The binder covers a patch on a serine/threonine-protein kinase from an uncultured Oscillibacter species, where short helices, the loops beside them and a strand hairpin come together. The patch mixes aliphatic side chains with charged ones and exposed backbone. The binder is a nanobody, numbered sequentially along its chain and not by an antibody convention. All structures and effects described here are computed predictions, and real binding may differ.

Target sequence: MLRYSCPNLPEVLETAEQEGKVLVLEEFIQGDTLDFLLKAAPLSPKATREIIIQLCQALRVLHSFGAVHRDIKPENVILREREAVLIDFDAARLHKPAHENGTVVLGTTGFAAPEQYGLSQSGPQADIYSLGVLINVMLTGEHSSRKLADGRLGRVVQRCTQVNPEKRYRSVIHLMEAIRL

Starting nanobody: QVQLVESGGGLVQPGGSLRLSCAASGFTSLFYTMAWFRQAPGKEREGVSWLSTLRDTETYVDSVKDRFTISRHNANNTVYLQMNMLKPEDTAIYYCAAAHVNLPNRRDDRFPYWGQGTQVTVSS

At the outset, the nanobody's CDR1 lies across the target's A47, E50 and I51 and reaches its E81 and R82. CDR2 meets the target's L37, L43 and S44, and CDR3 touches its E81. Each round mutates the current lead, initially this starting design, and only a variant predicted to improve on it is carried forward.

The first round introduces Y32R in CDR1, where the tyrosine has no steady contact with the target. The variant is predicted to bind far worse, and no reliable complex emerges. The contacts do not explain this, although the ring may help to support the loop.

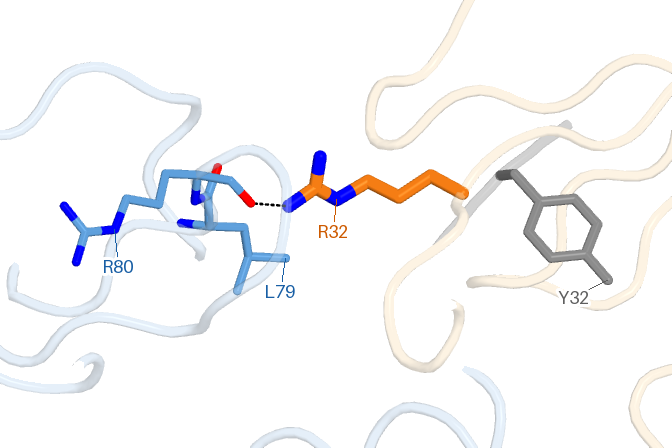
Y32R near the target's L79 and R80, with the old side chain in gray, the new one in orange and target residues in blue. In every panel, a dashed line is a polar contact in that particular model; the text goes by what most predictions agree on, which may be fewer bonds.

F31A removes the neighboring CDR1 ring, which packs against the target's A47, E50 and I51. The computed verdict is strongly detrimental. The nanobody has no well-defined placement, plausibly because a methyl group cannot cover the nonpolar surface that the phenyl ring does.

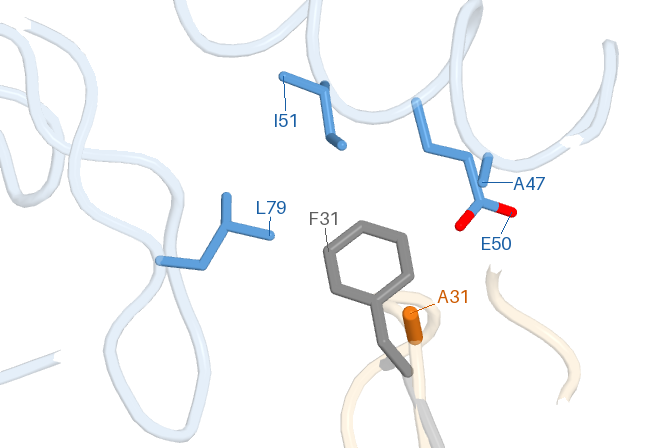
F31A with the target's A47, E50, I51 and L79.

R55V/D56E alters CDR2, where R55 hydrogen-bonds to the backbone of the target's L37 and D56 rests against its S44. Relative to the current lead, the pair greatly reduces predicted binding, and the docking becomes uncertain. Valine has no side-chain donor to replace arginine's, and glutamate is longer than aspartate, but their effects cannot be separated.

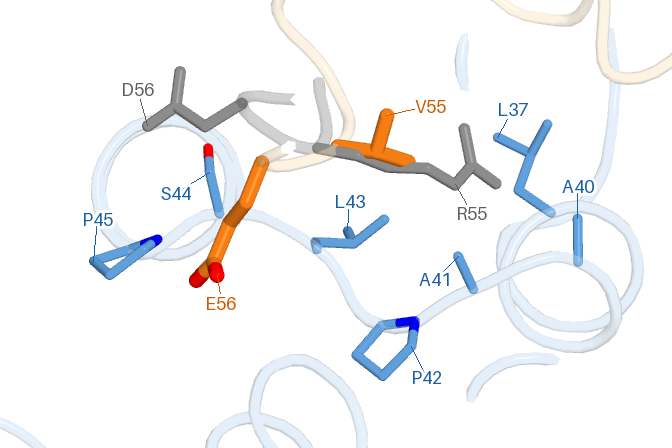
R55V/D56E with the target's L37 and the stretch from A40 to P45.

V101P changes a CDR3 valine that only grazes the target's D32 and L37. With proline in place, binding is expected to improve, and this variant becomes the current lead. P101 packs against the target's L37 and the pose shifts. The binder's F27 now rests on the target's E81, T28 takes over from L30 the backbone hydrogen bond to that glutamate, and H100 loses its contact with it. The binder's L30 gains the target's A47 as F31 leaves it. Proline may help by stiffening CDR3 while presenting a nonpolar ring to the leucine.

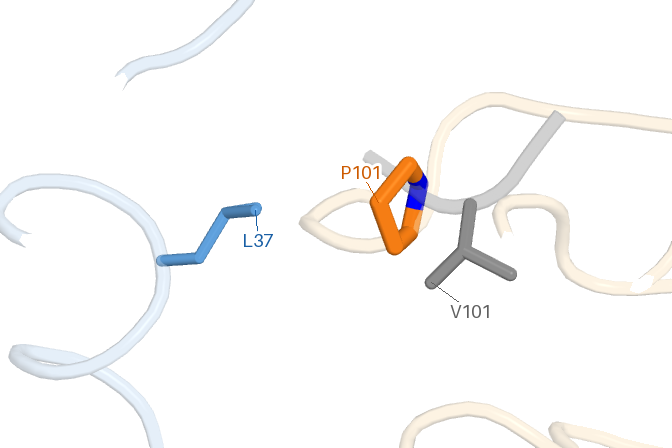
V101P beside the target's L37.

H100R replaces the adjacent CDR3 histidine, which has no stable partner in the shifted pose. In the model, it leaves the nanobody better at binding, and it joins V101P in the current lead. R100 forms a salt bridge with the target's D32 and a hydrogen bond to the backbone of its L79. Arginine's reach and positive charge likely suit a spot that offers both a carboxylate and a backbone carbonyl.

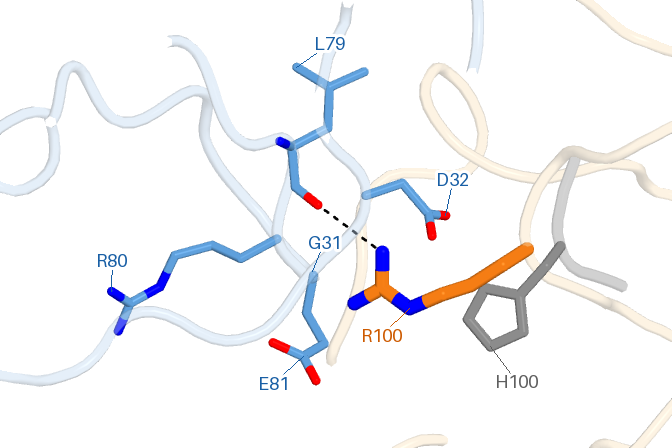
H100R with the target's G31, D32, L79, R80 and E81.

F31L returns to the CDR1 phenylalanine, which now packs against the target's I51, L79 and E83. This variant is predicted to bind much more weakly, with no dependable binding mode. Since leucine is also hydrophobic, the site appears to need the size or flat shape of the ring as well.

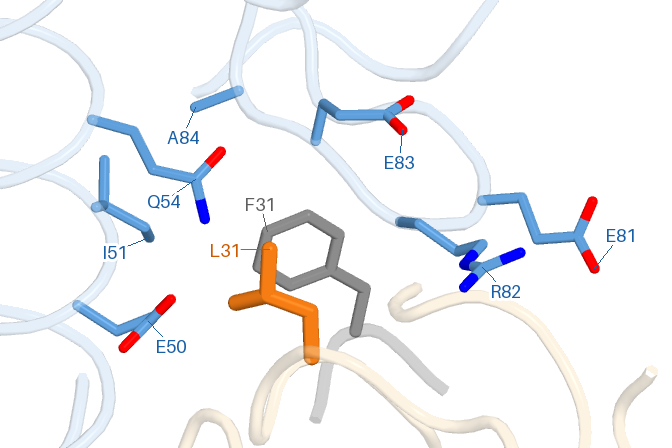
F31L with the target's E50, I51, Q54 and E81 to A84.

P104R places a positive charge in CDR3, at a proline with no persistent target contact. The modelled effect is negligible, and the current lead stands. The arginine finds no partner either, which probably explains the tolerance. Elsewhere, the binder's N74 comes to rest on the target's K46, without evident benefit.

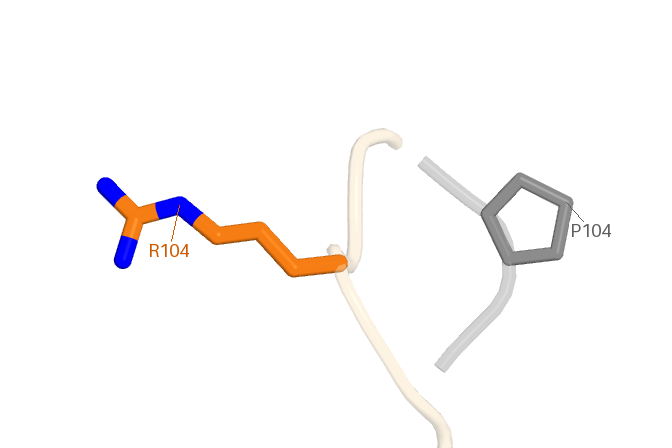
P104R, with the old binder laid onto the new pose and no target residue near enough to draw.

F27W enlarges the CDR1 ring that lies against the target's E81. Predicted binding falls sharply relative to the current lead. The tryptophan makes no steady contact, the binder's T28 loses its backbone bond to the target's E81, and L30 leaves the target's A47. The binder's F31 slides from the target's E83 toward A47 and E50. The larger indole seems not to fit where the phenyl ring does, displacing the rest of the loop.

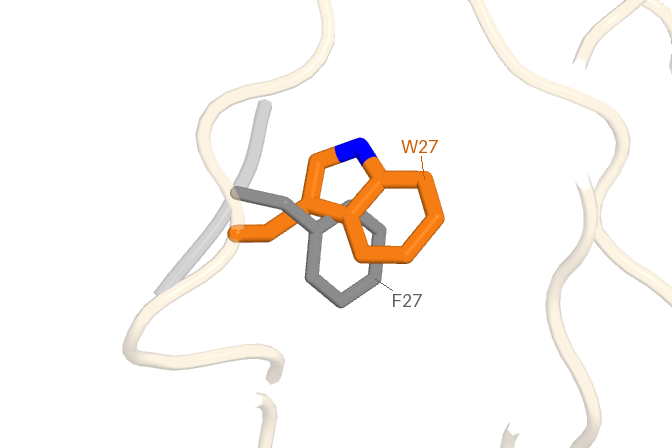
F27W, with the old binder laid onto the new pose and no target residue within drawing distance.

F31Q puts an amide in place of the ring that contacts the target's I51, L79 and E83. Once it is introduced, binding is expected to be severely impaired. Q31 lies along the target's L79, R80 and E81 and hydrogen-bonds to the backbone of the latter two, but no longer reaches I51. Other contacts rearrange: the binder's Y32 gains a hydrogen bond to the target's E81, while F27 loses that residue and P101 moves from the target's L37 to F36. The new polar bonds apparently cannot repay the lost nonpolar packing.

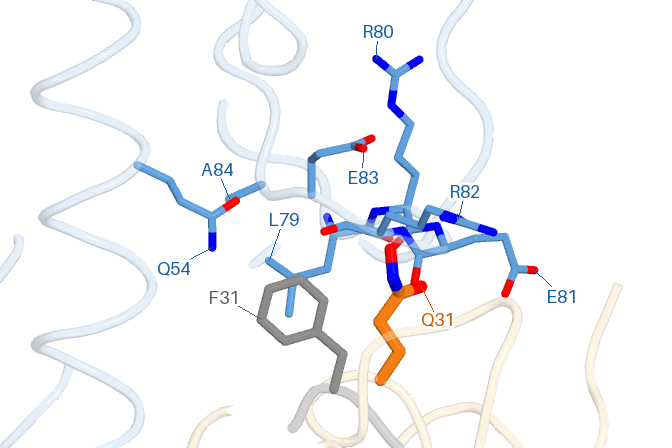
F31Q with the target's Q54 and L79 to A84.

F31H exchanges the same phenyl ring, set against the target's I51, L79 and E83, for an imidazole. In the model, this leaves the nanobody far poorer at binding. H31 retains the target's L79 and E83 and bonds to the backbone of its R80, but it too loses I51. A smaller, polar ring seems an inadequate substitute, even though it is aromatic.

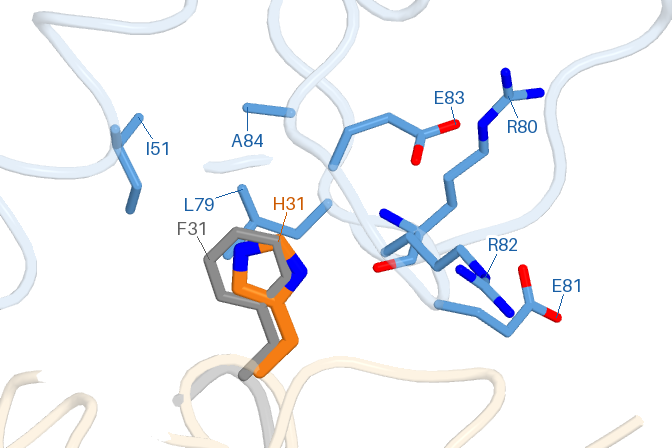
F31H with the target's I51 and L79 to A84.

G26V adds a side chain at the start of CDR1, where glycine only brushes the target's E81 and R82. The variant is predicted to bind far less well. V26 merely skims the target's R82, the binder's F27 and T28 lose their hold on the target's E81, and the salt bridge from R100 breaks. The binder's L54 gains the target's L79, to little avail. Valine branches close to the backbone and may force the loop into a different shape.

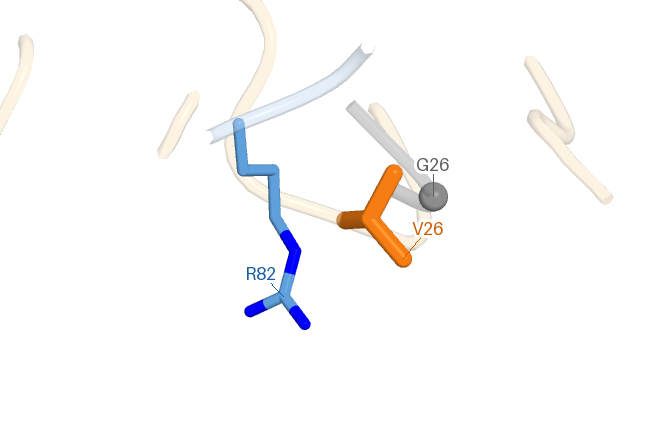
G26V near the target's R82.

T53Y/P101Y brings tyrosines into CDR2 and CDR3. The binder's T53 takes part in a backbone hydrogen bond with the target's S44, and P101 packs on its L37. The computed verdict is highly unfavorable, and no convincing complex forms. Either large ring could crowd the interface, and CDR3 also loses the constraint of proline, so the cause remains unassigned.

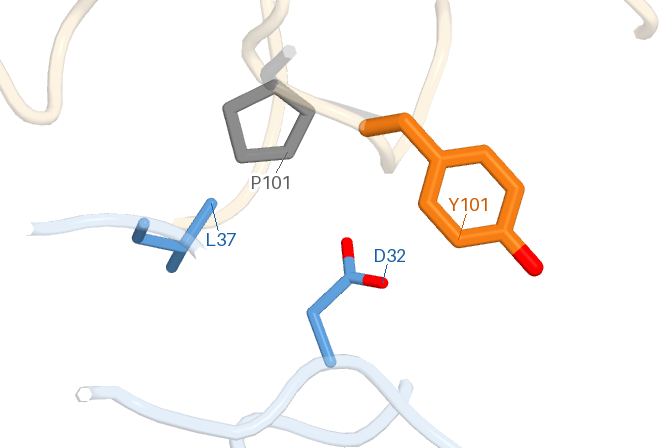
P101Y with the target's D32 and L37.

G26R revisits the glycine that lightly touches the target's E81 and R82. It does essentially nothing to predicted binding, and the current lead is retained. R26 makes the same glancing contacts. Glycine is thus not indispensable here, and the result with valine more likely reflects branching near the backbone than side-chain size.

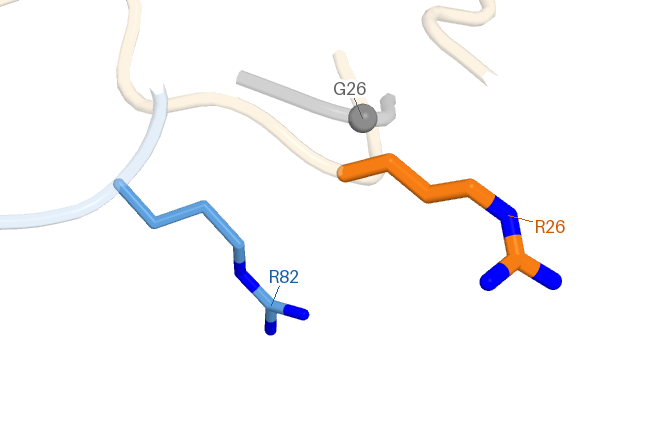
G26R near the target's R82.

F31D substitutes a carboxylate for the ring packed on the target's I51, L79 and E83. With this mutation, a severe loss of binding is expected, and the nanobody's position is unresolved. Aspartate presumably gives up the nonpolar packing while also bringing negative charge close to the target's glutamates.

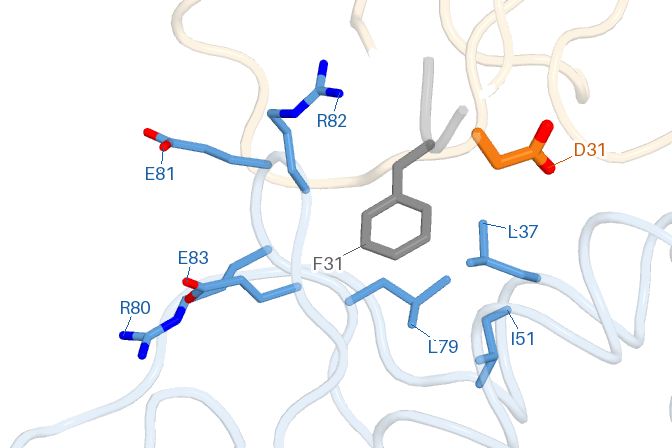
F31D with the target's L37, I51 and L79 to E83.

N102S shortens a CDR3 residue that has no consistent target contact in the current lead. In the model, the nanobody binds neither better nor worse, and the mutation is not kept. Serine is likewise unengaged, so one small polar residue can probably stand in for another here. The contact between the binder's N74 and the target's K46 appears again.

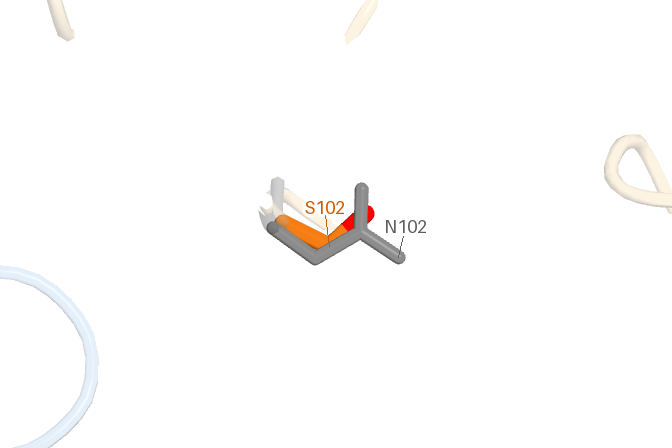
N102S, with no target residue close enough to be shown.

F31Y/R55L adds a hydroxyl to the CDR1 ring on the target's I51, L79 and E83, and replaces the CDR2 arginine that bonds to the backbone of its L37. The variant is predicted to bind much worse and has no trustworthy pose. The hydroxyl may be hard to accommodate, and leucine cannot make the arginine's hydrogen bond, but neither mutation is tested alone.

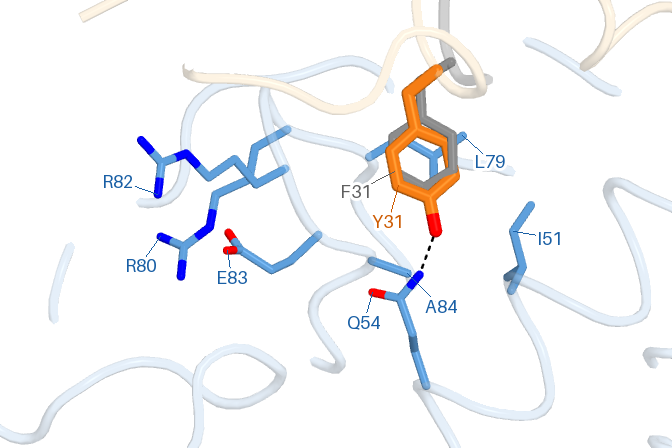
F31Y with the target's I51, Q54, L79, R80 and R82 to A84.

T53G/R107D removes the side chain of the CDR2 threonine that shares a backbone hydrogen bond with the target's S44, and reverses the charge of a CDR3 residue with no steady contact. The computed verdict is beneficial, and the pair enters the current lead. G53 only grazes the target's S44 and A47, and D107 has no lasting partner, but the binder's L54 now also packs against the target's L79. Glycine may let CDR2 settle closer, or the charge reversal may act indirectly; the credit cannot be divided.

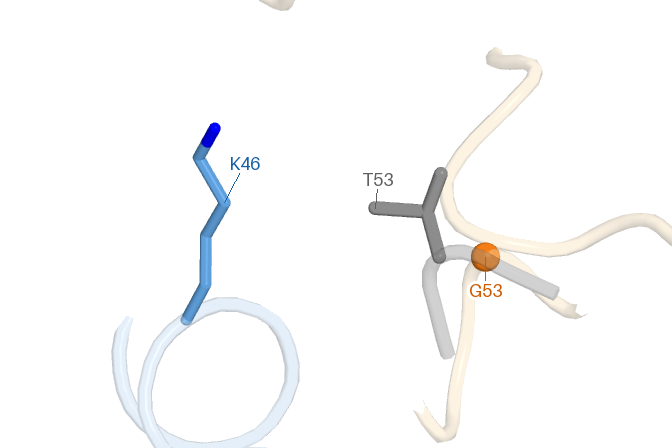
T53G near the target's K46.

The best design overall therefore carries T53G/H100R/V101P/R107D. It is predicted to bind far better than the starting nanobody, with a confidently modelled interface.

Final nanobody: QVQLVESGGGLVQPGGSLRLSCAASGFTSLFYTMAWFRQAPGKEREGVSWLSGLRDTETYVDSVKDRFTISRHNANNTVYLQMNMLKPEDTAIYYCAAARPNLPNRDDDRFPYWGQGTQVTVSS

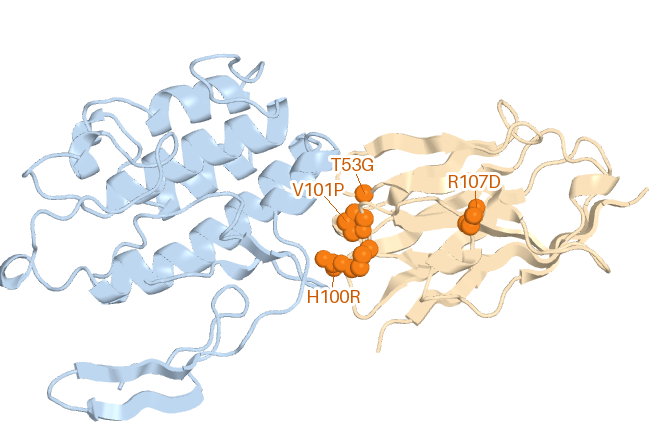
The whole final complex, with the target in pale blue, the binder in pale orange and side chains that differ from the start as orange spheres.

For this target, the predictions favor above all a large nonpolar ring at binder position 31, packed against the target's I51, L79, R82 and E83. Every single substitution tried there, whether smaller, aliphatic, polar or acidic, is far worse than phenylalanine in the model. The rest of CDR1 is best left with F27 and Y32 against the target's E81, the T28 backbone bonded to that residue, and L30 on the target's helix at K46, A47 and E50.

In CDR2, the favored arrangement has L54 among the target's L37, L43 and L79, with its backbone bonded to the target's S44. The binder's R55 donates hydrogen bonds to the backbone of the target's L37 and A41, though its importance, like the value of G53 and D107, is tested only in pairs. In CDR3, the predictions favor a long cationic side chain at 100 for the target's D32 and a compact proline at 101 against its L37. Binder positions 102 and 104 tolerate the substitutions tried, although N102 does contact the target's F36 and L37 in the final complex. They argue against valine at binder position 26, tryptophan at 27, arginine at 32, and any trade of the packing at 31 for extra hydrogen bonds.